Researcher: The target is an SRPBCC domain-containing protein from Myroides, possibly a single domain of it: MKLVTQIEIKANAETIWKTLIDFENYYKWNPFITKIEGIAAPQQKLKVKIQQLHFTPIVQVYKPNQKLAWLGKLGIKGLFDGYHYFEIIPIDAHKCLFIQGENFNGLLLPFLKKKLKKETLPGFILMNCSLKEYVE

The starting design is a 66-residue minibinder: GTTMLDIKDEDDKRLAEILVAKALATGAPMHLVLVEVDDGEPPVQLSTPLVIRFADGDDYLIKISN

The two are predicted to dock like this:
Amino acid sequence: MKLVTQIEIKANAETIWKTLIDFENYYKWNPFITKIEGIAAPQQKLKVKIQQLHFTPIVQVYKPNQKLAWLGKLGIKGLFDGYHYFEIIPIDAHKCLFIQGENFNGLLLPFLKKKLKKETLPGFILMNCSLKEYVE
Amino acid sequence: GTTMLDIKDEDDKRLAEILVAKALATGAPMHLVLVEVDDGEPPVQLSTPLVIRFADGDDYLIKISN
């Protein structure tokens, strides 16, 4: 299952990126992710705070001004995982396309699809809007 | 809170018109977000909800359907 959201943001890629990697200040703009702890580098483990829950994803991609991605797993391998990514694509000198998505896999996925559409997808939409409002 | 509306529903459509008028009058932010859902069943679902964010913390996601 794949969820993809995108929004145009009137800011350059560096401005959006600086906000995206400012992990301690996510609570200032992100209504879904309140804090991230750890080093933004490939193979590094992060601690991601989503409201009252904590996840420990592993960084997959760290491309400054372009892409940040991580892989989170629930329980044992193959049960449920999510590849979460952020992409920044310049449209022109002062405007970018901001893409946020997640690829879900695992044995539990058929039981979670409705919750992902009803709760997780609106969360991504609102995160996009909040980032846009914060950086513009 | 967050409320999802679909303009195929006539009551939701009337509420959405009221909310847009309120947003224009108060300066509440309005956004278009492109959404793609691939749940493993073709076709891939595409939408562009209108998002209205009021200062009191009420957010509305308005699905605009063909």
């Amino acid at each position: 299952m794949k969820l993809v959201t995108q929004i145009e943001i009137k800011a350059n890629a560096e401005t959006i990126w600086k906000t995206l990697i400012d992990f301690e200040n996510y609570y200032k703009w992100n209504p879904f992710i309140t804090k991230i702890e750890g080093i933004a580098a490939p193979q590094q483990k992060l601690k991601v705070k989503i409201q009252q829950l904590h996840f420990t994803p592993i960084v997959q991609v760290y491309k400054p001004n372009q892409k940040l991605a991580w892989l989170g797993k629930l329980g044992i391998k193959g049960l449920f995982d999510g590849y979460h990514y952020f992409e920044i694509i310049p449209i022109d000198a002062h405007k970018c396309l901001f893409i946020q998505g997640e690829n879900f896999n695992g044995l539990l996925l058929p039981f979670l699809k409705k919750k992902l559409k009803k709760e997780t997808l609106p969360g991504f939409i609102l995160m996009n809007c909040s980032l846009k409002e914060y950086v513009e | 809170g967050t409320t999802m509306l679909d303009i195929k529903d006539e009551d939701d459509k009337r509420l959405a018109e009221i909310l847009v008028a309120k947003a224009l009058a108060t300066g509440a932010p309005m956004h278009l977000v492109l959404v793609e859902v691939d749940d493993g069943e073709p076709p891939v679902q595409l939408s562009t909800p209108l998002v209205i964010r009021f200062a009191d913390g009420d957010d509305y996601l308005i699905k605009i359907s063909n």

Where do they meet?

Modeller: Along a target strand and the helical surface beside it. In binder strand 2, L34, E36 and D38 form backbone hydrogen bonds with target Q6, V4 and K2. Binder V33, V35, V51 and L61 cover a largely nonpolar patch comprising target I7, L121, P122, I125, L126 and C129. Salt bridges join binder D39 to target K117 and binder R53 to target E133. These structures and binding effects may be plausible, but all are computed, not measured.

Researcher: What does the first trial, L32H in strand 2, do?

Modeller: It is predicted to bind much worse. Binder L32 only grazes target I7, yet with histidine the binder cannot be placed reliably. So slight a contact does not explain the loss.

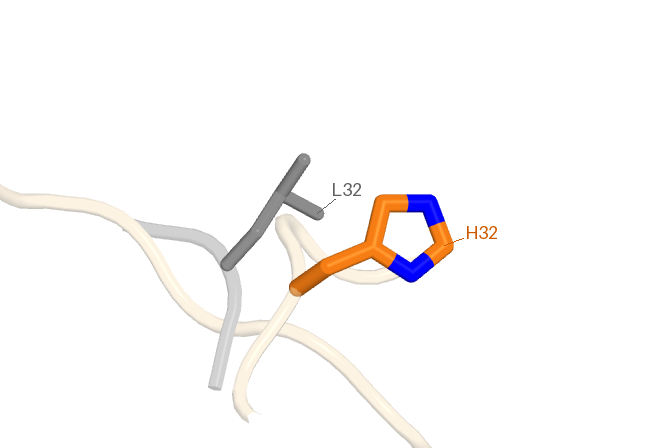
L32H, with the old side chain gray and the new one orange; target residues, blue in close-ups, are too distant to appear here. These views use one predicted model apiece and draw its polar contacts as dashes; a bond that most other predictions lack is treated as absent in the text.

Researcher: And L34M/R53L, in strands 2 and 3?

Modeller: The modelled interface deteriorates sharply. Methionine keeps the backbone bond to target Q6 but loses the packing there. Leucine gives up arginine's salt bridge to target E133 and hydrogen bond to S130, and packing shifts elsewhere. Losing those polar links may matter, though neither swap is isolated.

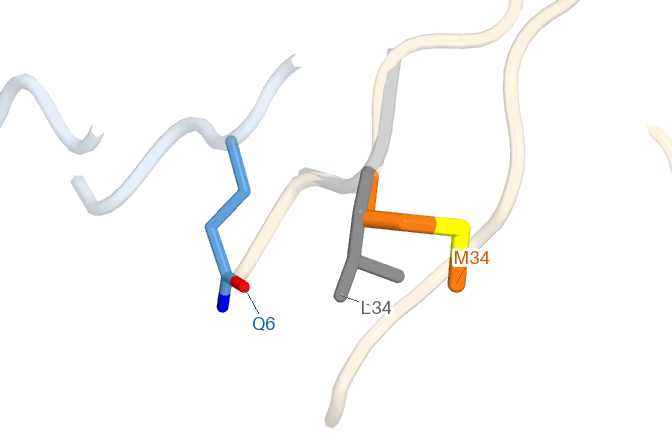
L34M beside target Q6.

Researcher: What about M4V/V33T, in strands 1 and 2?

Modeller: This is expected to be a much weaker binder, with no dependable bound arrangement. In the baseline, binder M4 touches target P122, and binder V33 meets target I7 and I125. Shortening the first or putting a hydroxyl into the second's nonpolar surroundings could be responsible.

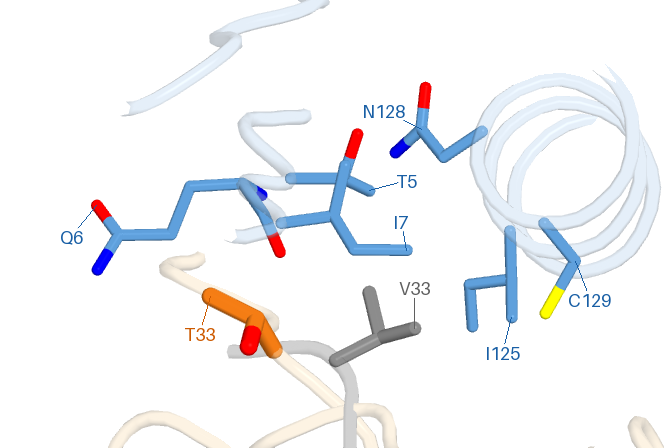
V33T among target I7, I125 and C129.

Researcher: How does V35I/L61I fare, in strands 2 and 4?

Modeller: It is computed to be highly unfavorable. Binder V35 normally rests on target L121 and I125, and binder L61 on target P122, I125 and L126. The variant's placement is uncertain. Both swaps preserve hydrophobicity, which suggests that size or branching matters at one or both positions.

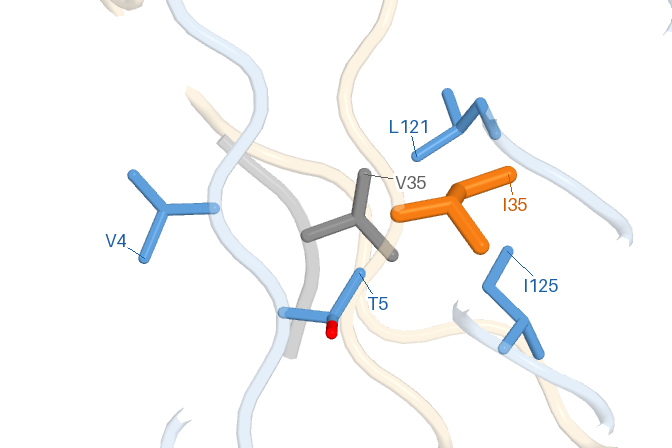
V35I overlaid on the baseline pose, near target L121 and I125.

Researcher: What happens with L34P?

Modeller: It is predicted to bind far worse, and no convincing complex emerges. Binder L34 pairs its backbone with target Q6. Proline lacks an amide hydrogen and fits strands poorly, so it probably disrupts that pairing.

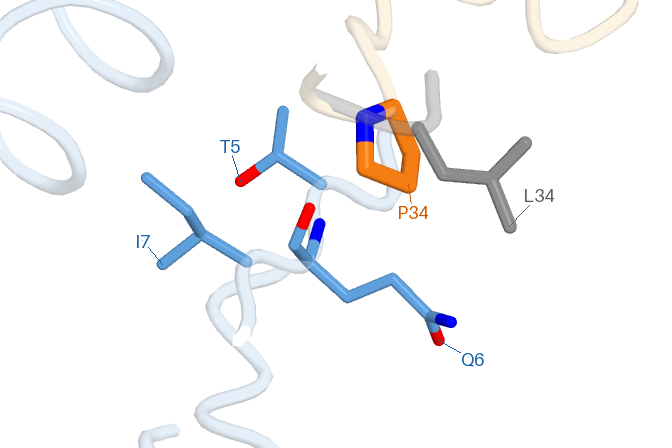
L34P superimposed on the baseline pose, beside target T5, Q6 and I7.

Researcher: And L34R/D59N, in strands 2 and 4?

Modeller: The modelled interface improves, and both swaps enter the baseline. Arginine keeps the backbone bond and packing with target Q6, and asparagine stays against target L126, although binder L61 loses that contact. The contacts do not explain the gain, and neither swap can take sole credit.

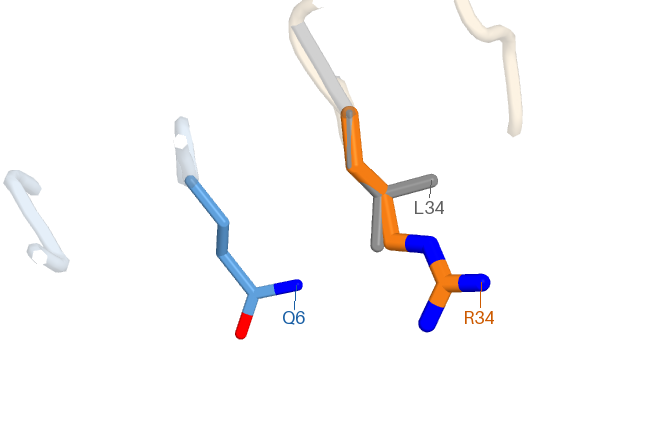
L34R next to target Q6.

Researcher: What does V51F do in strand 3?

Modeller: It is expected to be a weaker binder than the new baseline. Valine touches target C129, while phenylalanine also reaches I125 and L126. Meanwhile, binder N59 loses target L126. The ring may crowd its neighbors, so wider contact need not mean better fit.

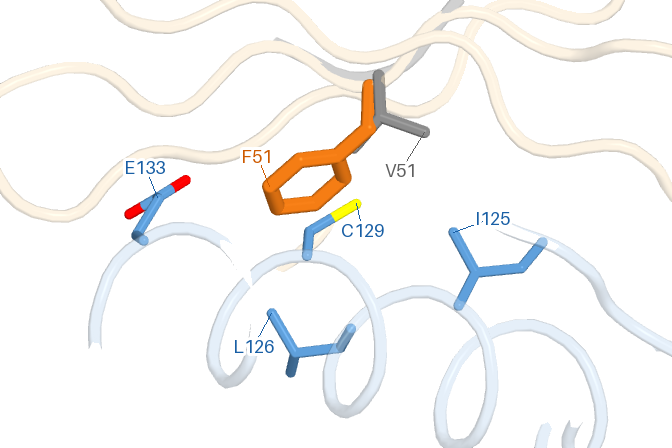
V51F with target I125, L126, C129 and E133.

Researcher: How about E36P/R53Y, in strands 2 and 3?

Modeller: The pair is computed to be strongly unfavorable, leaving the binding mode unresolved. Proline could disturb the backbone pairing of binder E36 with target V4, and tyrosine cannot reproduce arginine's salt bridge with target E133. Either could contribute.

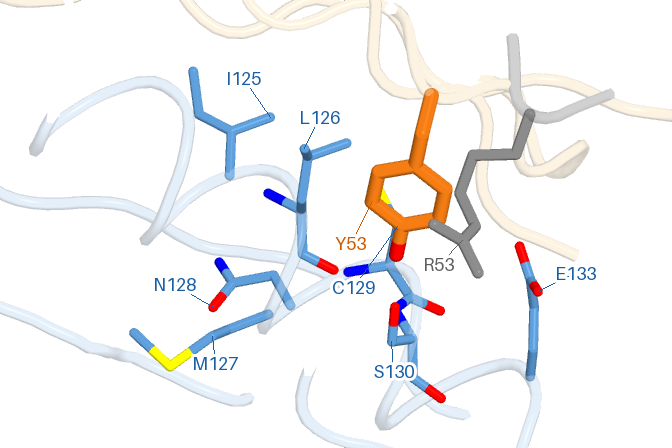
R53Y laid onto the baseline pose, near target C129, S130 and E133.

Researcher: And M4Q/V33A?

Modeller: That variant is predicted to bind worse. In this baseline, binder M4 lies against target K118 and P122; glutamine trades that packing for a hydrogen bond to the K118 backbone. Binder V33 rests on target I125, which alanine hardly reaches. Reduced nonpolar contact at either position is a plausible cause.

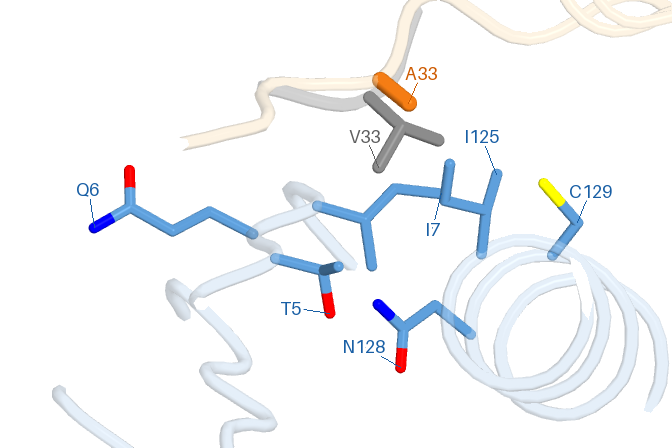
V33A near target Q6, I7 and I125.

Researcher: What comes of H31M/R34K, both in strand 2?

Modeller: The modelled interface deteriorates. Methionine retains histidine's packing against target C129, K132 and E133, but loses target I7 and the hydrogen bond to E133. Lysine preserves arginine's contacts with target Q6. That points toward the histidine swap, without isolating it.

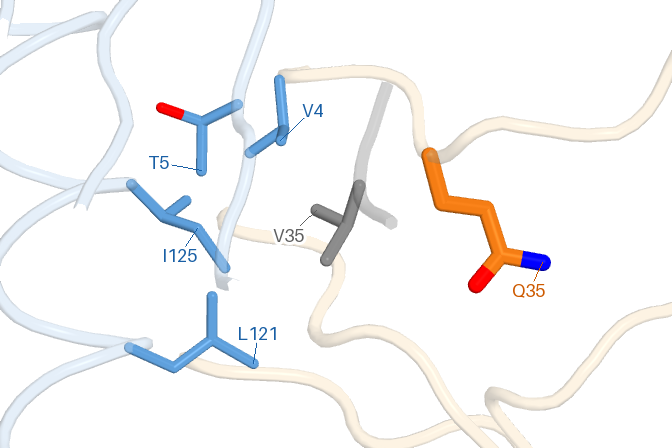
H31M amid target I7, C129, K132 and E133.

Researcher: What about V35D/E36D, further along that strand?

Modeller: It is expected to be a far weaker binder, and it finds no reliable position. Aspartate at binder position 35 would bring a charge against target L121 and I125, which is probably costly. The other swap keeps its charge, but aspartate suits strands poorly and might weaken the pairing with target V4.

Researcher: And V35Q by itself?

Modeller: It is also predicted to bind far worse.

I need to correct the order above: V35Q belongs directly after M4Q/V33A and before H31M/R34K, all against the same baseline. With glutamine, no trustworthy complex appears. A longer, polar side chain probably fits poorly where valine meets target L121 and I125.

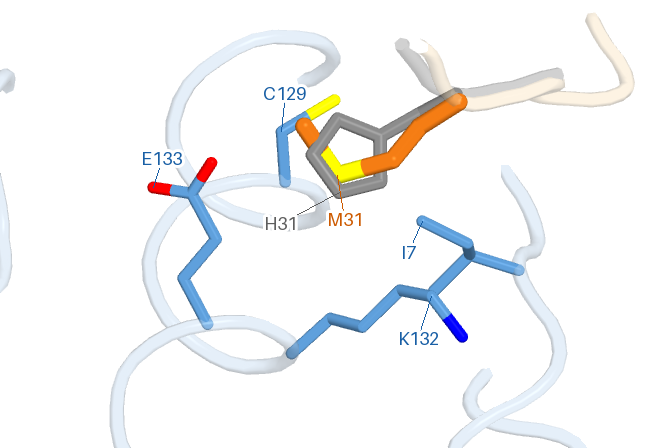
H31M with target I7, C129, K132 and E133.



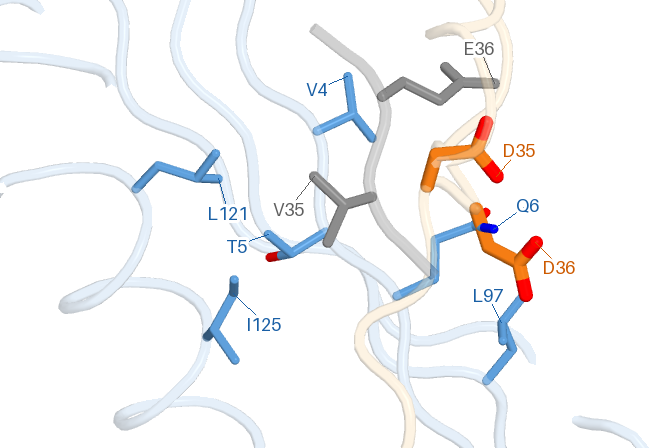
V35D/E36D overlaid on the baseline pose, near target V4, L121 and I125.

Researcher: How does D38E/D39I do, at the end of strand 2 and in the following loop?

Modeller: It is computed to be very unfavorable. Glutamate keeps the backbone bond to target K2 and adds packing and a salt bridge. Isoleucine still touches target K117, but loses aspartate's salt bridge there and the backbone hydrogen bond with target K113. Binder M4 and H31 also lose some packing. These losses may outweigh the new salt bridge.

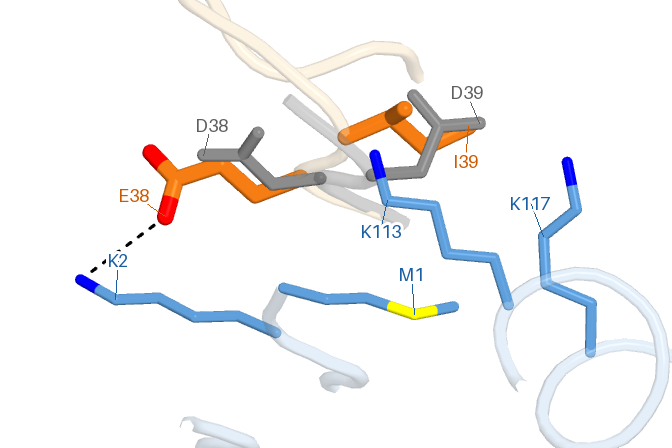
D38E/D39I with target M1, K2, K113 and K117.

Researcher: And L32F/L61A?

Modeller: This design is predicted to bind worse. Phenylalanine, like leucine before it, only brushes target Q6 and I7. Alanine loses the hold that binder L61 has on target P122 and I125. Binder T2 and M4 pick up contacts there, apparently without compensating, though the swaps' effects cannot be separated.

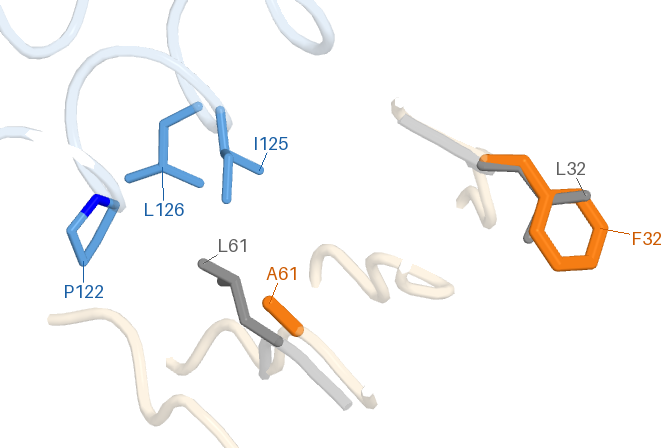
L32F/L61A with target P122, I125 and L126.

Researcher: What does V35M do?

Modeller: The modelled interface deteriorates. Methionine keeps target L121 but loses I125, while binder V33 regains target I7. Together with the other swaps here, this suggests that valine's compact shape matters as well as its hydrophobicity.

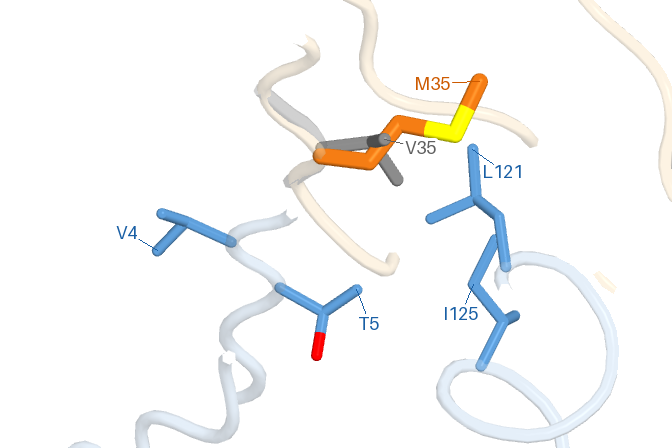
V35M near target V4, T5, L121 and I125.

Researcher: What about P49Y, in strand 3?

Modeller: It is predicted to bind better and joins the baseline. Proline scarcely reaches target I125, whereas tyrosine rests against it. Binder V33 regains target I7 and binder L61 regains target L126, while binder M4 loses target K118. The ring probably covers the nonpolar patch more fully, and removing proline may also help the strand.

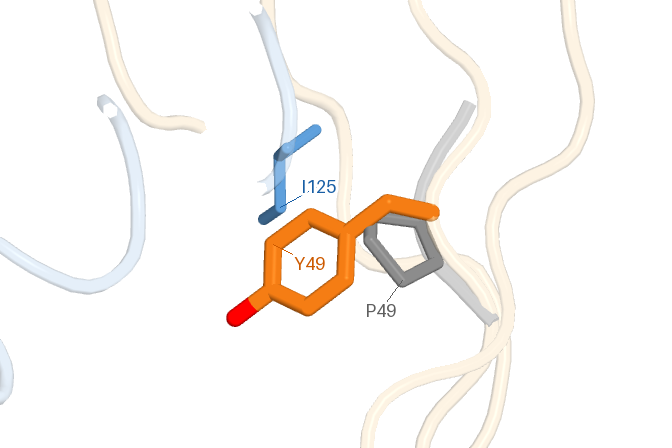
P49Y beside target I125.

Researcher: Which design is best overall?

Modeller: The one carrying L34R/P49Y/D59N, which has a confidently modelled interface and is expected to be a much stronger binder than the start: GTTMLDIKDEDDKRLAEILVAKALATGAPMHLVRVEVDDGEPPVQLSTYLVIRFADGDNYLIKISN

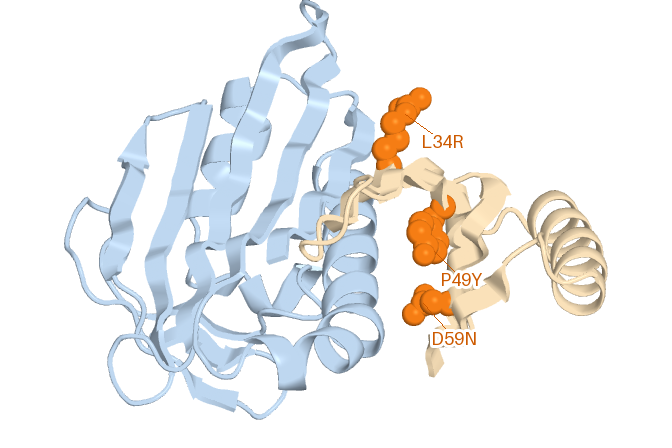
The final complex, with the target pale blue, the binder pale orange and the side chains from L34R/P49Y/D59N as orange spheres.

Researcher: So what does this target want from a binder?

Modeller: The predictions favor a strand whose positions 34, 36 and 38 pair with target Q6, V4 and K2, free of proline. Beside it, they favor a closely fitted nonpolar face around target I125: compact valines at binder 33 and 35, tyrosine at 49 and leucine at 61. Binder M4 covers target P122, and binder V51 covers target C129.

Around that face, they favor keeping binder H31 and R53 as polar partners for target E133, and binder D39 for target K113 and K117. Binder R34 and N59 are supported only as a pair, and binder L32 is worth retaining despite its slight contact. They disfavor polar or longer side chains at binder 35 and a bulky ring at 51. Shrinking binder 33 or 61, or removing the surrounding polar partners, also looks risky, although that evidence comes from paired swaps.